Researcher: The target is an acyl-homoserine-lactone synthase from Devosiaceae.

Target sequence: MKLHIVRSPADRQGRDLLEQSFRLRHRIFVEMAGWSALRRDDARDVDAFDNGDATHLLISDSGVVVGGSRLTPLNRPNLLQTVFNGLVQGDFPAHPSLGADWTRFYVHPDRREGRRRAPESAALFCAVMEYALSQGYSFITFVSSISMLEHGTAVGWRITPMGEPAISDGKPIVAAWIEVSERALQNVRRSTGMSRPLVPVSSSPAPMWPDGPHLA

Starting minibinder: MSDLFDDDFDKITDELVEDFKQNVLDIAKDLIKKVEKQIKRKDSKKYRKILKKLKKIYKEVKKSKSKSFLYYAKKNEEIWELEDEFDEAVKND

This is the structural model for those sequences.
């Protein structure tokens, strides 16, 4: 398995990986999980946040994307503060420039091979924390099920709900943030057995975007 | 929608709050055990003070009938602050 960090504008390989990810996301979130609001005729899950502010962490096997995640700086337009702003009842733990919104977490279901969780899921947890540390983030926000919040806690992350759970499309969700730290990285590596770095230091993406020309 | 993890969405009830409460109690209990073990190795006023605060938080959470995730989240932050105090005290020993 290979980790790719892809941002727009991307080269030909990066664009191909992104296109694969959009189709895989549609299969998983729309076709399998039933999030019908994301349905598109072209069978691609793409939204307004698949833009130049997004960093995609993609896992491939022999050139085929089998899982991924998306991070958006919290000092840029993001899903938590727009679509999910009603789930947030408190302040961020630090300045938004020190945080990222973690959205879309997916692995091809065939990768589980009878396990509860695929190895690629463990790799993505590690990669997201490694990447966040490398970018100088101190926290990551997300919206998910209570079960996924508990899974993050079980790998040794400090996770704080930001509001009470709410029902969205018949499903209970909660906004939360994860402490980004060397301890958090050591804990998830120990819990998953993924002791080796996935995010190459020399291939780190561009610095976090300050407030830029695309003010919302 | 973009934050969906492929996982179990079956309940938003008193059970969900109770499960989160239990998670906070488990975190506190594990830290209490760590501090007690350290006291057996090398006792100090600092460790005993942390232990006393942890046991107080544990009792308070265990007795609580709150239905609020934010209530339990705030208690959990207090536990993590004590863990940081403990880890710093161990480091300076």
């Amino acid at each position: 398995m290979k980790l790719h960090i892809v941002r727009s504008p991307a080269d030909r390989q990066g664009r191909d990986l992104l296109e694969q990810s959009f189709r895989l996301r549609h299969r998983i979130f729309v076709e399998m999980a039933g999030w019908s609001a994301l349905r598109r005729d072209d069978a691609r899950d793409v939204d307004a946040f698949d833009n130049g502010d997004a960093t995609h962490l993609l896992i491939s096997d022999s050139g085929v994307v089998v899982g991924g995640s998306r991070l958006t700086p919290l000092n840029r337009p993001n899903l938590l503060q727009t679509v999910f702003n009603g789930l947030v009842q408190g302040d961020f733990p630090a300045h938004p420039s020190l945080g990222a919104d973690w959205t879309r977490f997916y692995v091809h279901p065939d990768r589980r091979e009878g396990r509860r969780r695929a190895p690629e899921s463990a790799a993505l947890f590690c990669a997201v924390m490694e990447y966040a540390l490398s970018q100088g983030y101190s926290f990551i926000t997300f919206v998910s099920s209570i079960s996924m919040l508990e899974h993050g806690t079980a790998v040794g992350w400090r996770i704080t709900p930001m509001g009470e759970p709410a029902i969205s499309d018949g499903k209970p969700i909660v906004a939360a943030w994860i402490e980004v730290s060397e301890r958090a990285l050591q804990n998830v590596r120990r819990s998953t057995g993924m002791s080796r770095p996935l995010v190459p230091v020399s291939s780190s993406p561009a610095p976090m975007w300050p407030d830029g020309p695309h003010l919302a | 929608m973009s934050d969906l993890f492929d996982d179990d969405f079956d309940k938003i009830t008193d059970e969900l709050v109770e499960d989160f409460k239990q998670n906070v109690l488990d975190i506190a209990k594990d830290l209490i055990k760590k501090v007690e073990k350290q006291i057996k190795r090398k006792d100090s006023k600092k460790y005993r003070k942390i232990l006393k605060k942890l046991k107080k938080i544990y009792k308070e959470v265990k007795k609580s009938k709150s239905k609020s995730f934010l209530y339990y989240a705030k208690k959990n932050e207090e536990i993590w602050e004590l863990e940081d105090e403990f880890d710093e005290a161990v480091k300076n020993d």

Modeller: Every structure and binding change here comes from a prediction of the variant's interface, not from measurement.

Researcher: With the starting binder as the baseline, predict how L to Q at position 4 affects complex formation.

Modeller: It is predicted to be essentially unaffected. The binder settles a little differently, but neither side chain at this loop position keeps hold of the target. The baseline stays.

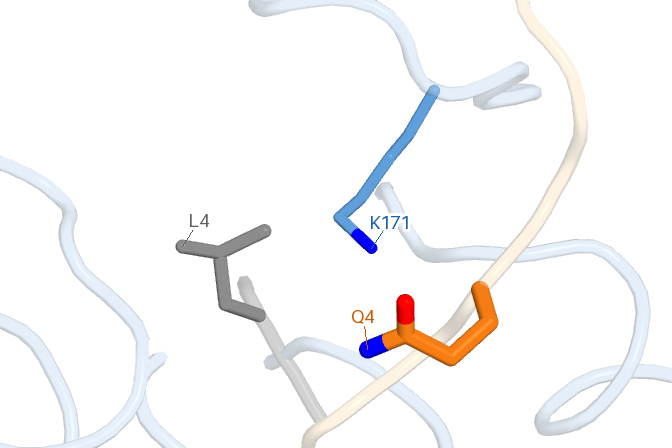
L to Q at position 4 near target K171, with the old binder overlaid on the new pose; in close-ups, old side chains are gray, new ones orange and target residues blue. Each close-up shows one of several predicted models, with close polar atoms joined by dashes; the text counts only contacts that most of the models share.

Researcher: Would L to K at position 70, E to V at 77 and W to F at 80 make binding worse or better?

Modeller: Far worse, in the prediction. All sit in binder helix 3. K70 keeps the backbone hydrogen bond to target E164 but loses leucine's packing against Q89, M162 and G163. V77 only grazes target T160, and F80 reaches R158 but no longer I159. Thinner packing is a plausible cause, though no single substitution can be blamed.

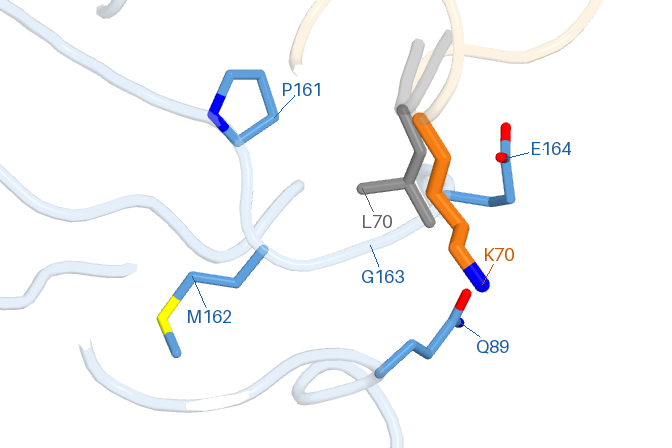
L to K at position 70, with target Q89 and P161 through E164.

Researcher: Assess whether N to D at position 23 damages binding.

Modeller: It doesn't; predicted binding is stable. In binder helix 1, N23 just brushes target T153, whereas D23 puts a negative charge near target E150. Binder F20 gains contact with L149 while binder E77 leaves T160, so small changes may cancel. The baseline is unchanged.

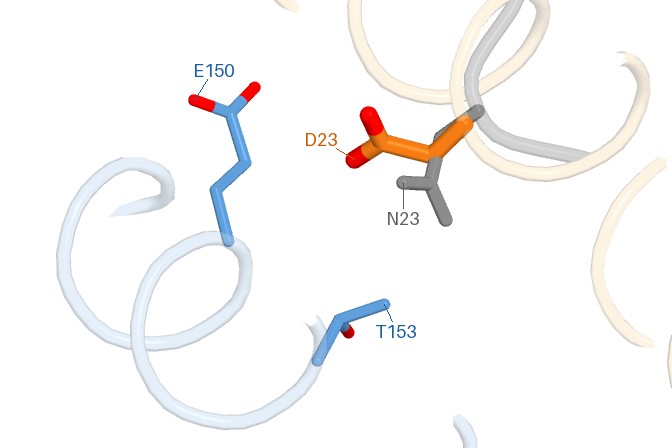
N to D at position 23, with target E150 and T153.

Researcher: What verdict would you give F to L at position 5, S to K at 68 and L to K at 70?

Modeller: Unfavourable; predicted binding drops sharply. Position 5 has no lasting contact either way. Binder S68, in the loop before helix 3, and L70 both hydrogen-bond to target E164, but neither lysine engages the target as the binder moves. Positive charge near a glutamate apparently cannot replace that fit.

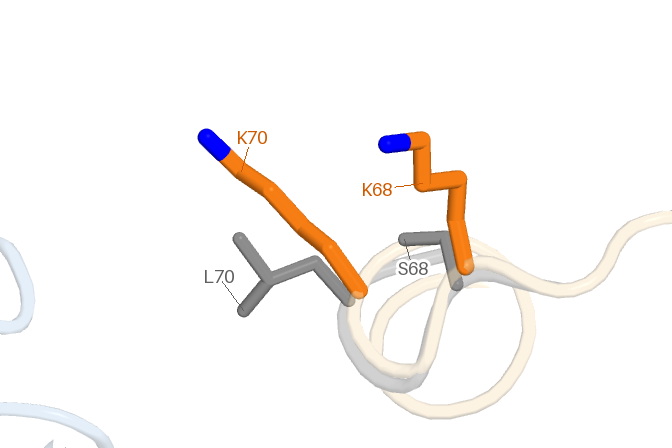
L to K at position 70 and S to K at 68, with the old binder overlaid on the new pose.

Researcher: Are L to F at position 4, F to D at 20 and E to R at 83 tolerated without loss of affinity?

Modeller: No, much predicted affinity is lost. Binder F4 merely skims target F29, and D20 gives up phenylalanine's contact with target P161. Binder E83 forms salt bridges with target R158 and R183, which a positive R83 cannot. New bonds from binder N76 and E77 do not appear to compensate.

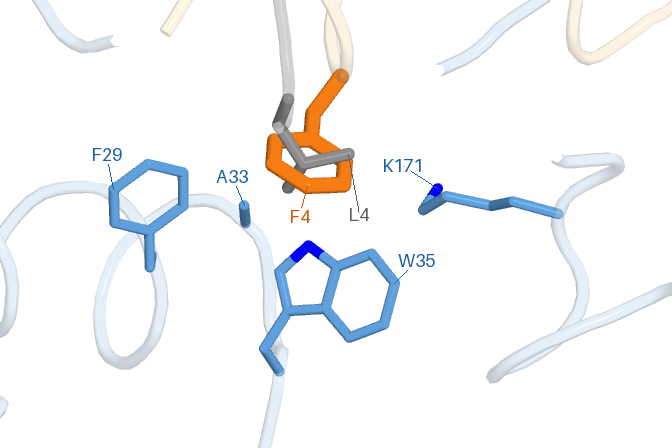
L to F at position 4 near target F29, A33, W35 and K171, with the old binder overlaid on the new pose.

Researcher: Predict complex formation with K to E at position 67, L to P at 70 and E to Q at 77.

Modeller: It is predicted to be strongly disfavoured. None of the new residues holds the target, and binder positions 68 to 70 lose their hydrogen bonds to target E164. Proline has no backbone NH to donate, which may contribute. The repositioned binder brings L4 against target L38, R104 and F105, evidently a poor exchange.

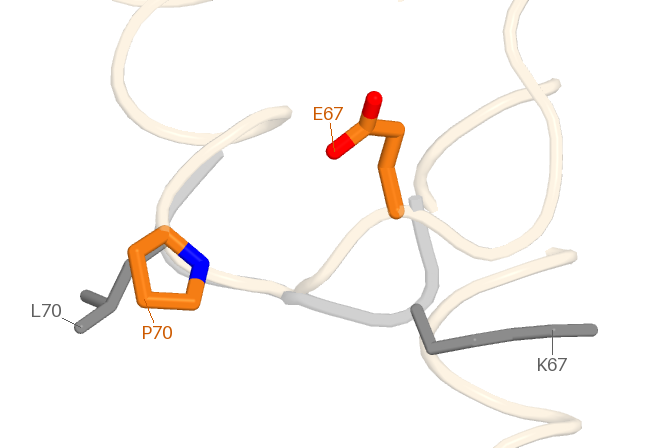
L to P at position 70 and K to E at 67, with the old binder overlaid on the new pose.

Researcher: Would binding be worse or better with S to D at position 2, E to F at 77 and E to Y at 83?

Modeller: Much worse, as modelled, with no reliable placement of the binder. Aromatic rings replace glutamates that meet target T160, R158 and R183. Losing those pairings could matter, but there are no trustworthy new contacts to interpret.

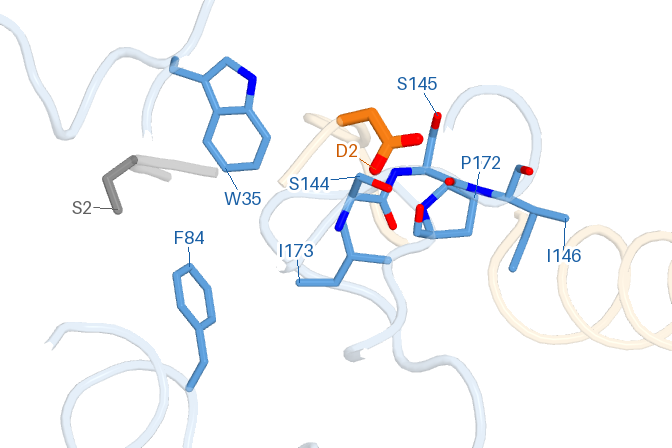
S to D at position 2, overlaid on the earlier pose, with target residues including W35, F84 and I146.

Researcher: Assess whether L to E at position 4 damages binding.

Modeller: It doesn't; computed binding holds steady. Like leucine and glutamine, glutamate finds no lasting partner here. The binder shifts and its E83 loses the salt bridge to target R183, suggesting that this particular link is dispensable. The baseline stands.

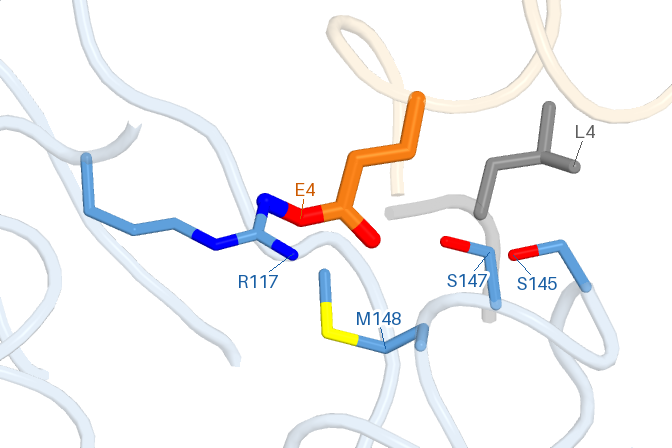
L to E at position 4 near target R117, S145, S147 and M148, with the old binder overlaid on the new pose.

Researcher: What is your verdict on E to K at position 83?

Modeller: Unfavourable; predicted binding goes down. Binder K83 scarcely reaches target R183, and glutamate's salt bridges are gone. Binder E77 now pairs with target R158, but packing against M162 and I159 is lost. This lone substitution suggests that an acid suits the arginine patch better than a base.

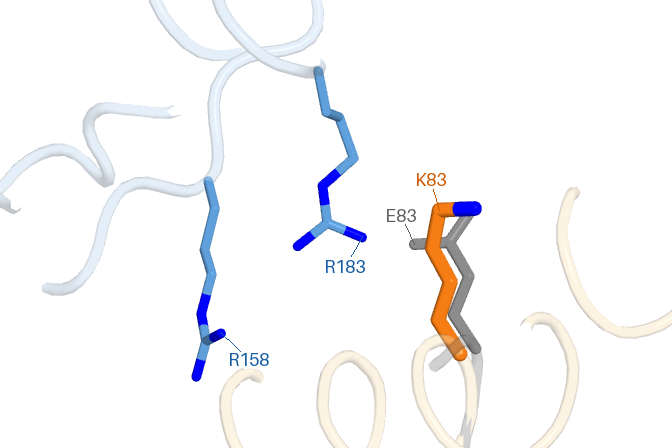
E to K at position 83, with target R158 and R183.

Researcher: Is S to D at position 68 tolerated?

Modeller: No, predicted affinity falls steeply. Serine's hydrogen bond to target E164 disappears, binder F69 loses its backbone bond there too, and binder L70 leaves Q89 and M162. Aspartate probably repels E164, but lysine also makes no contact here, so the small hydroxyl itself may be what fits.

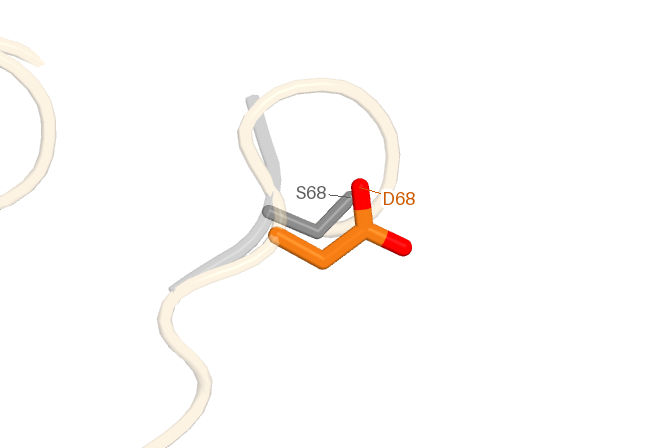
S to D at position 68, with the old binder overlaid on the new pose.

Researcher: Predict the effect of W to D at position 80 on complex formation.

Modeller: It is predicted to be heavily disfavoured, even though binder D80 gains a salt bridge with target R158. Tryptophan's contact with I159 goes, and the binder moves, costing L70 its links to target Q89 and E164. A broad ring may seat the helix in a way that a short acid cannot.

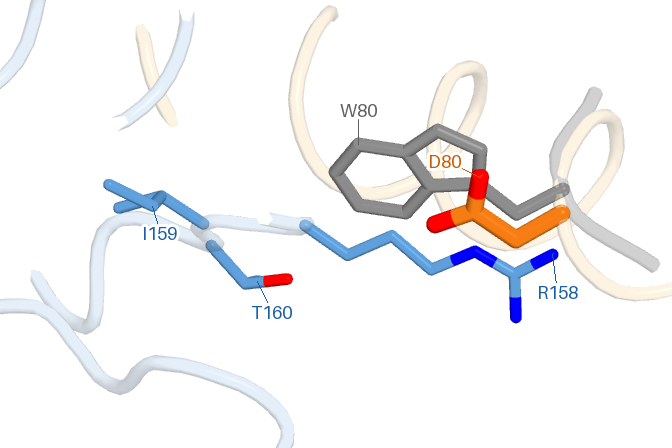
W to D at position 80, with target R158, I159 and T160.

Researcher: Would D to H at position 7, F to M at 20 and E to L at 83 make binding worse or better?

Modeller: Far worse, by prediction. Binder position 7 stays off the target, and M20 preserves contact with target P161. Uncharged L83 cannot pair with the target arginines, and binder W80 slips off I159. That echoes the lysine result at 83, without isolating the cause.

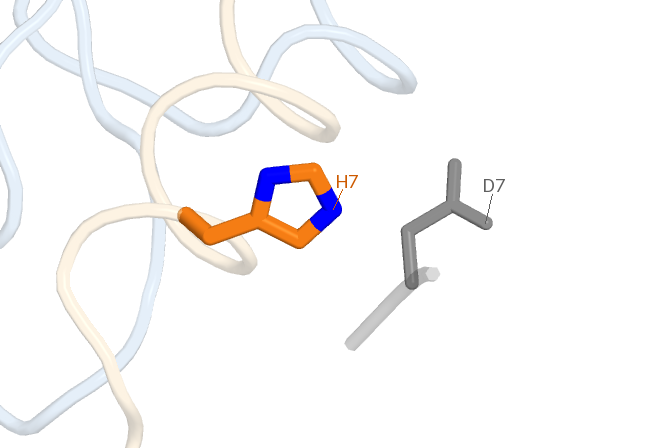
D to H at position 7, with the old binder overlaid on the new pose.

Researcher: Assess whether F to H at position 9, L to V at 16 and D to P at 84 damage binding.

Modeller: They do; predicted binding suffers badly, and no dependable arrangement emerges. In the baseline, binder L16 rests against target I146 and P172, and binder D84 pairs with R158 and R183. Valine is shorter, and proline removes the charge and may distort helix 3, but these explanations are conjecture.

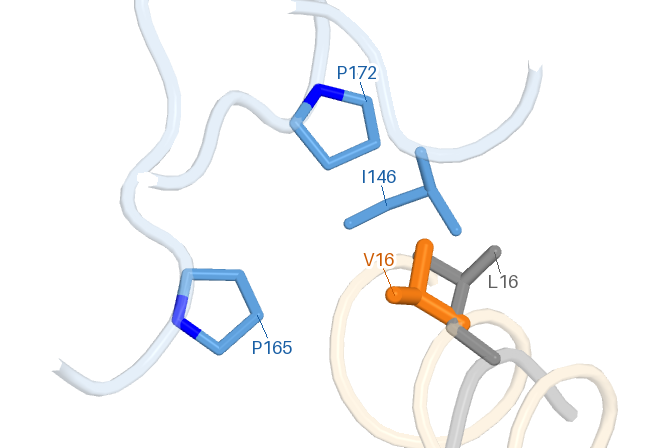
L to V at position 16, with target I146, P165 and P172.

Researcher: What verdict would you give D to F at position 3, F to K at 69 and E to S at 77?

Modeller: Unfavourable; modelled binding is far lower. Binder F69 lies against target I146, P161 and P165. K69 keeps I146 but turns to S147 and E150, abandoning the prolines and the E164 backbone bond. Binder F3 finds target F84, while S77 makes only glancing contact. The new interactions seem to come at the expense of the central ones.

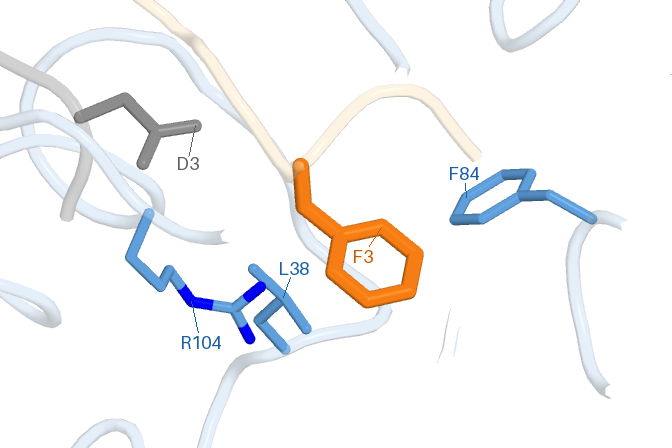
D to F at position 3 near target L38, F84 and R104, with the old binder overlaid on the new pose.

Researcher: Are L to F at position 4, F to D at 20 and F to G at 69 tolerated?

Modeller: No, the predicted loss is large. Both rings that cover target P161 are removed, and the binder docks differently. Its F4 nestles among target W102, F105 and F142, D20 hydrogen-bonds to H151, and G69 hardly engages. That aromatic site seems unable to replace the original packing.

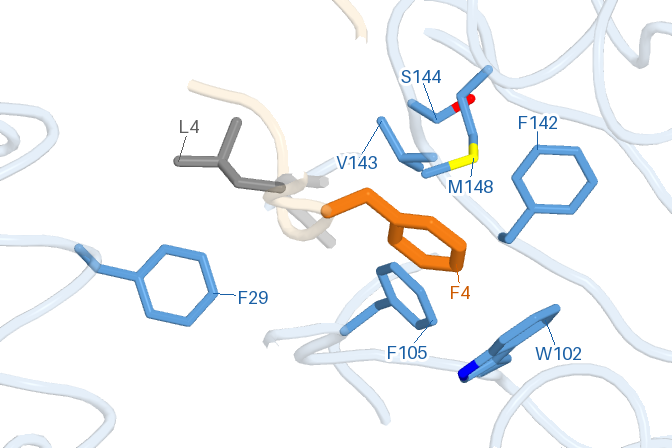
L to F at position 4, with target residues including W102, F105, F142 and M148.

Researcher: Predict complex formation with E to Q at position 77.

Modeller: It is predicted to be favoured. Binder E77 simply leans on target T160; Q77 also hydrogen-bonds to it and reaches W177. A neutral amide can donate as well as accept hydrogen bonds, and may sit more comfortably beside tryptophan. Binder E83 lets go of R183, yet this variant becomes the baseline. The earlier loss involving Q77 therefore probably came from its companion substitutions.

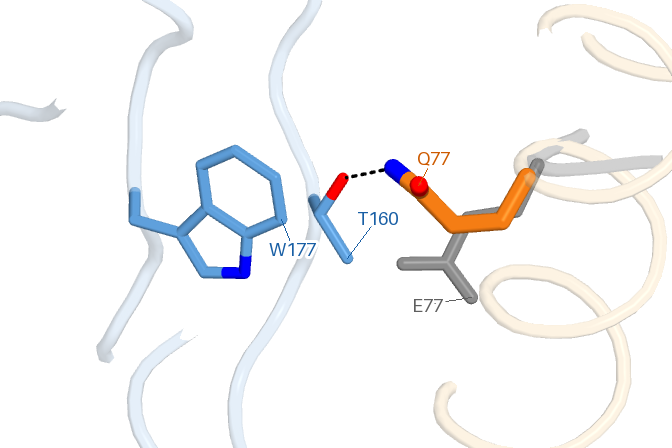
E to Q at position 77, with target T160 and W177.

Researcher: Would F to Q at position 69, Q to W at 77 and D to Y at 84 make binding worse or better?

Modeller: Much worse, in the prediction, with no credible docked structure. The substitutions remove the ring on the target prolines, the amide at target T160 and an acid facing the arginines. Their shares cannot be separated, and the Q77 baseline remains.

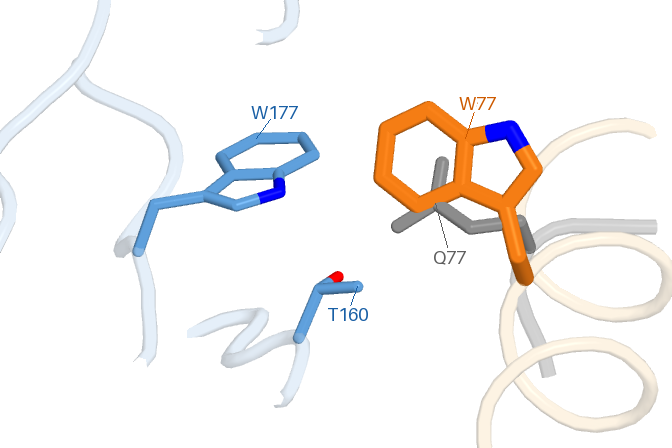
Q to W at position 77, overlaid on the earlier pose, with target T160 and W177.

Researcher: Assess whether D to R at position 19, F to M at 69 and W to F at 80 damage binding.

Modeller: They don't; predicted binding improves. Binder D19 sits near the like charge of target E150, whereas R19 forms a salt bridge with it, hydrogen-bonds to S147 and lies along I146. M69 gives up I146 but keeps the prolines and the E164 backbone bond. F80 retains R158, though not I159. As the binder adjusts, its I12 meets target I167 and P172, and its T13 meets P165. The charge reversal is an appealing explanation but is not isolated. All three substitutions are carried forward.

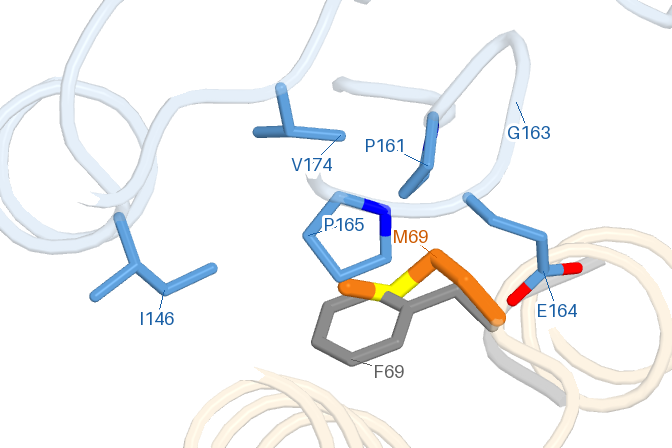
F to M at position 69, with target I146, P161, G163, E164, P165 and V174.

Researcher: Which design comes out best overall?

Modeller: That last variant, carrying R19, M69, Q77 and F80. It is predicted to bind better than the start, with a confidently modelled interface.

Final binder: MSDLFDDDFDKITDELVERFKQNVLDIAKDLIKKVEKQIKRKDSKKYRKILKKLKKIYKEVKKSKSKSMLYYAKKNQEIFELEDEFDEAVKND

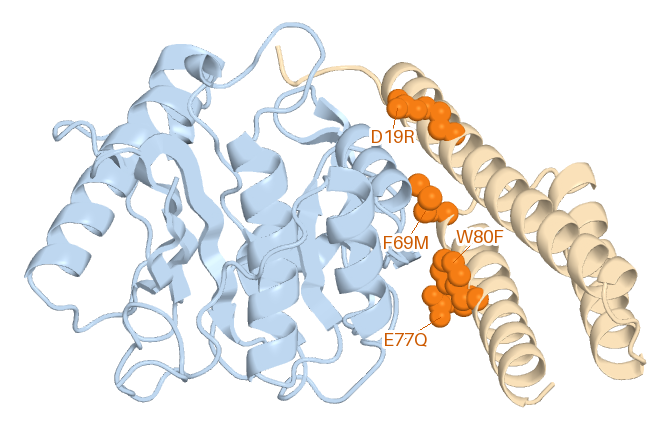
The final complex, with the target pale blue, the binder pale orange and side chains differing from the start as orange spheres.

Researcher: What does this target want from a binder?

Modeller: The predictions favour nonpolar cover for target I146, P161, P165, I167 and P172, supplied by binder F9, I12, L16, V17, F20, M69 and A73. They favour a small hydroxyl at binder 68 and leucine at 70, with hydrogen bonds from that segment to target E164. Binder 77 suits a neutral amide against T160 and W177, and binder 80 an aromatic ring against R158. The preferred design matches charges too, with acids at 83, 84 and 87 facing target R158 and R183, and arginine at 19 facing E150.

The predictions argue against aspartate at binder 68 or 80 and lysine at 83. Less directly, they discourage charges at 20, 69 and 70, proline in helix 3, and trading central packing for contacts at the binder's N-terminus.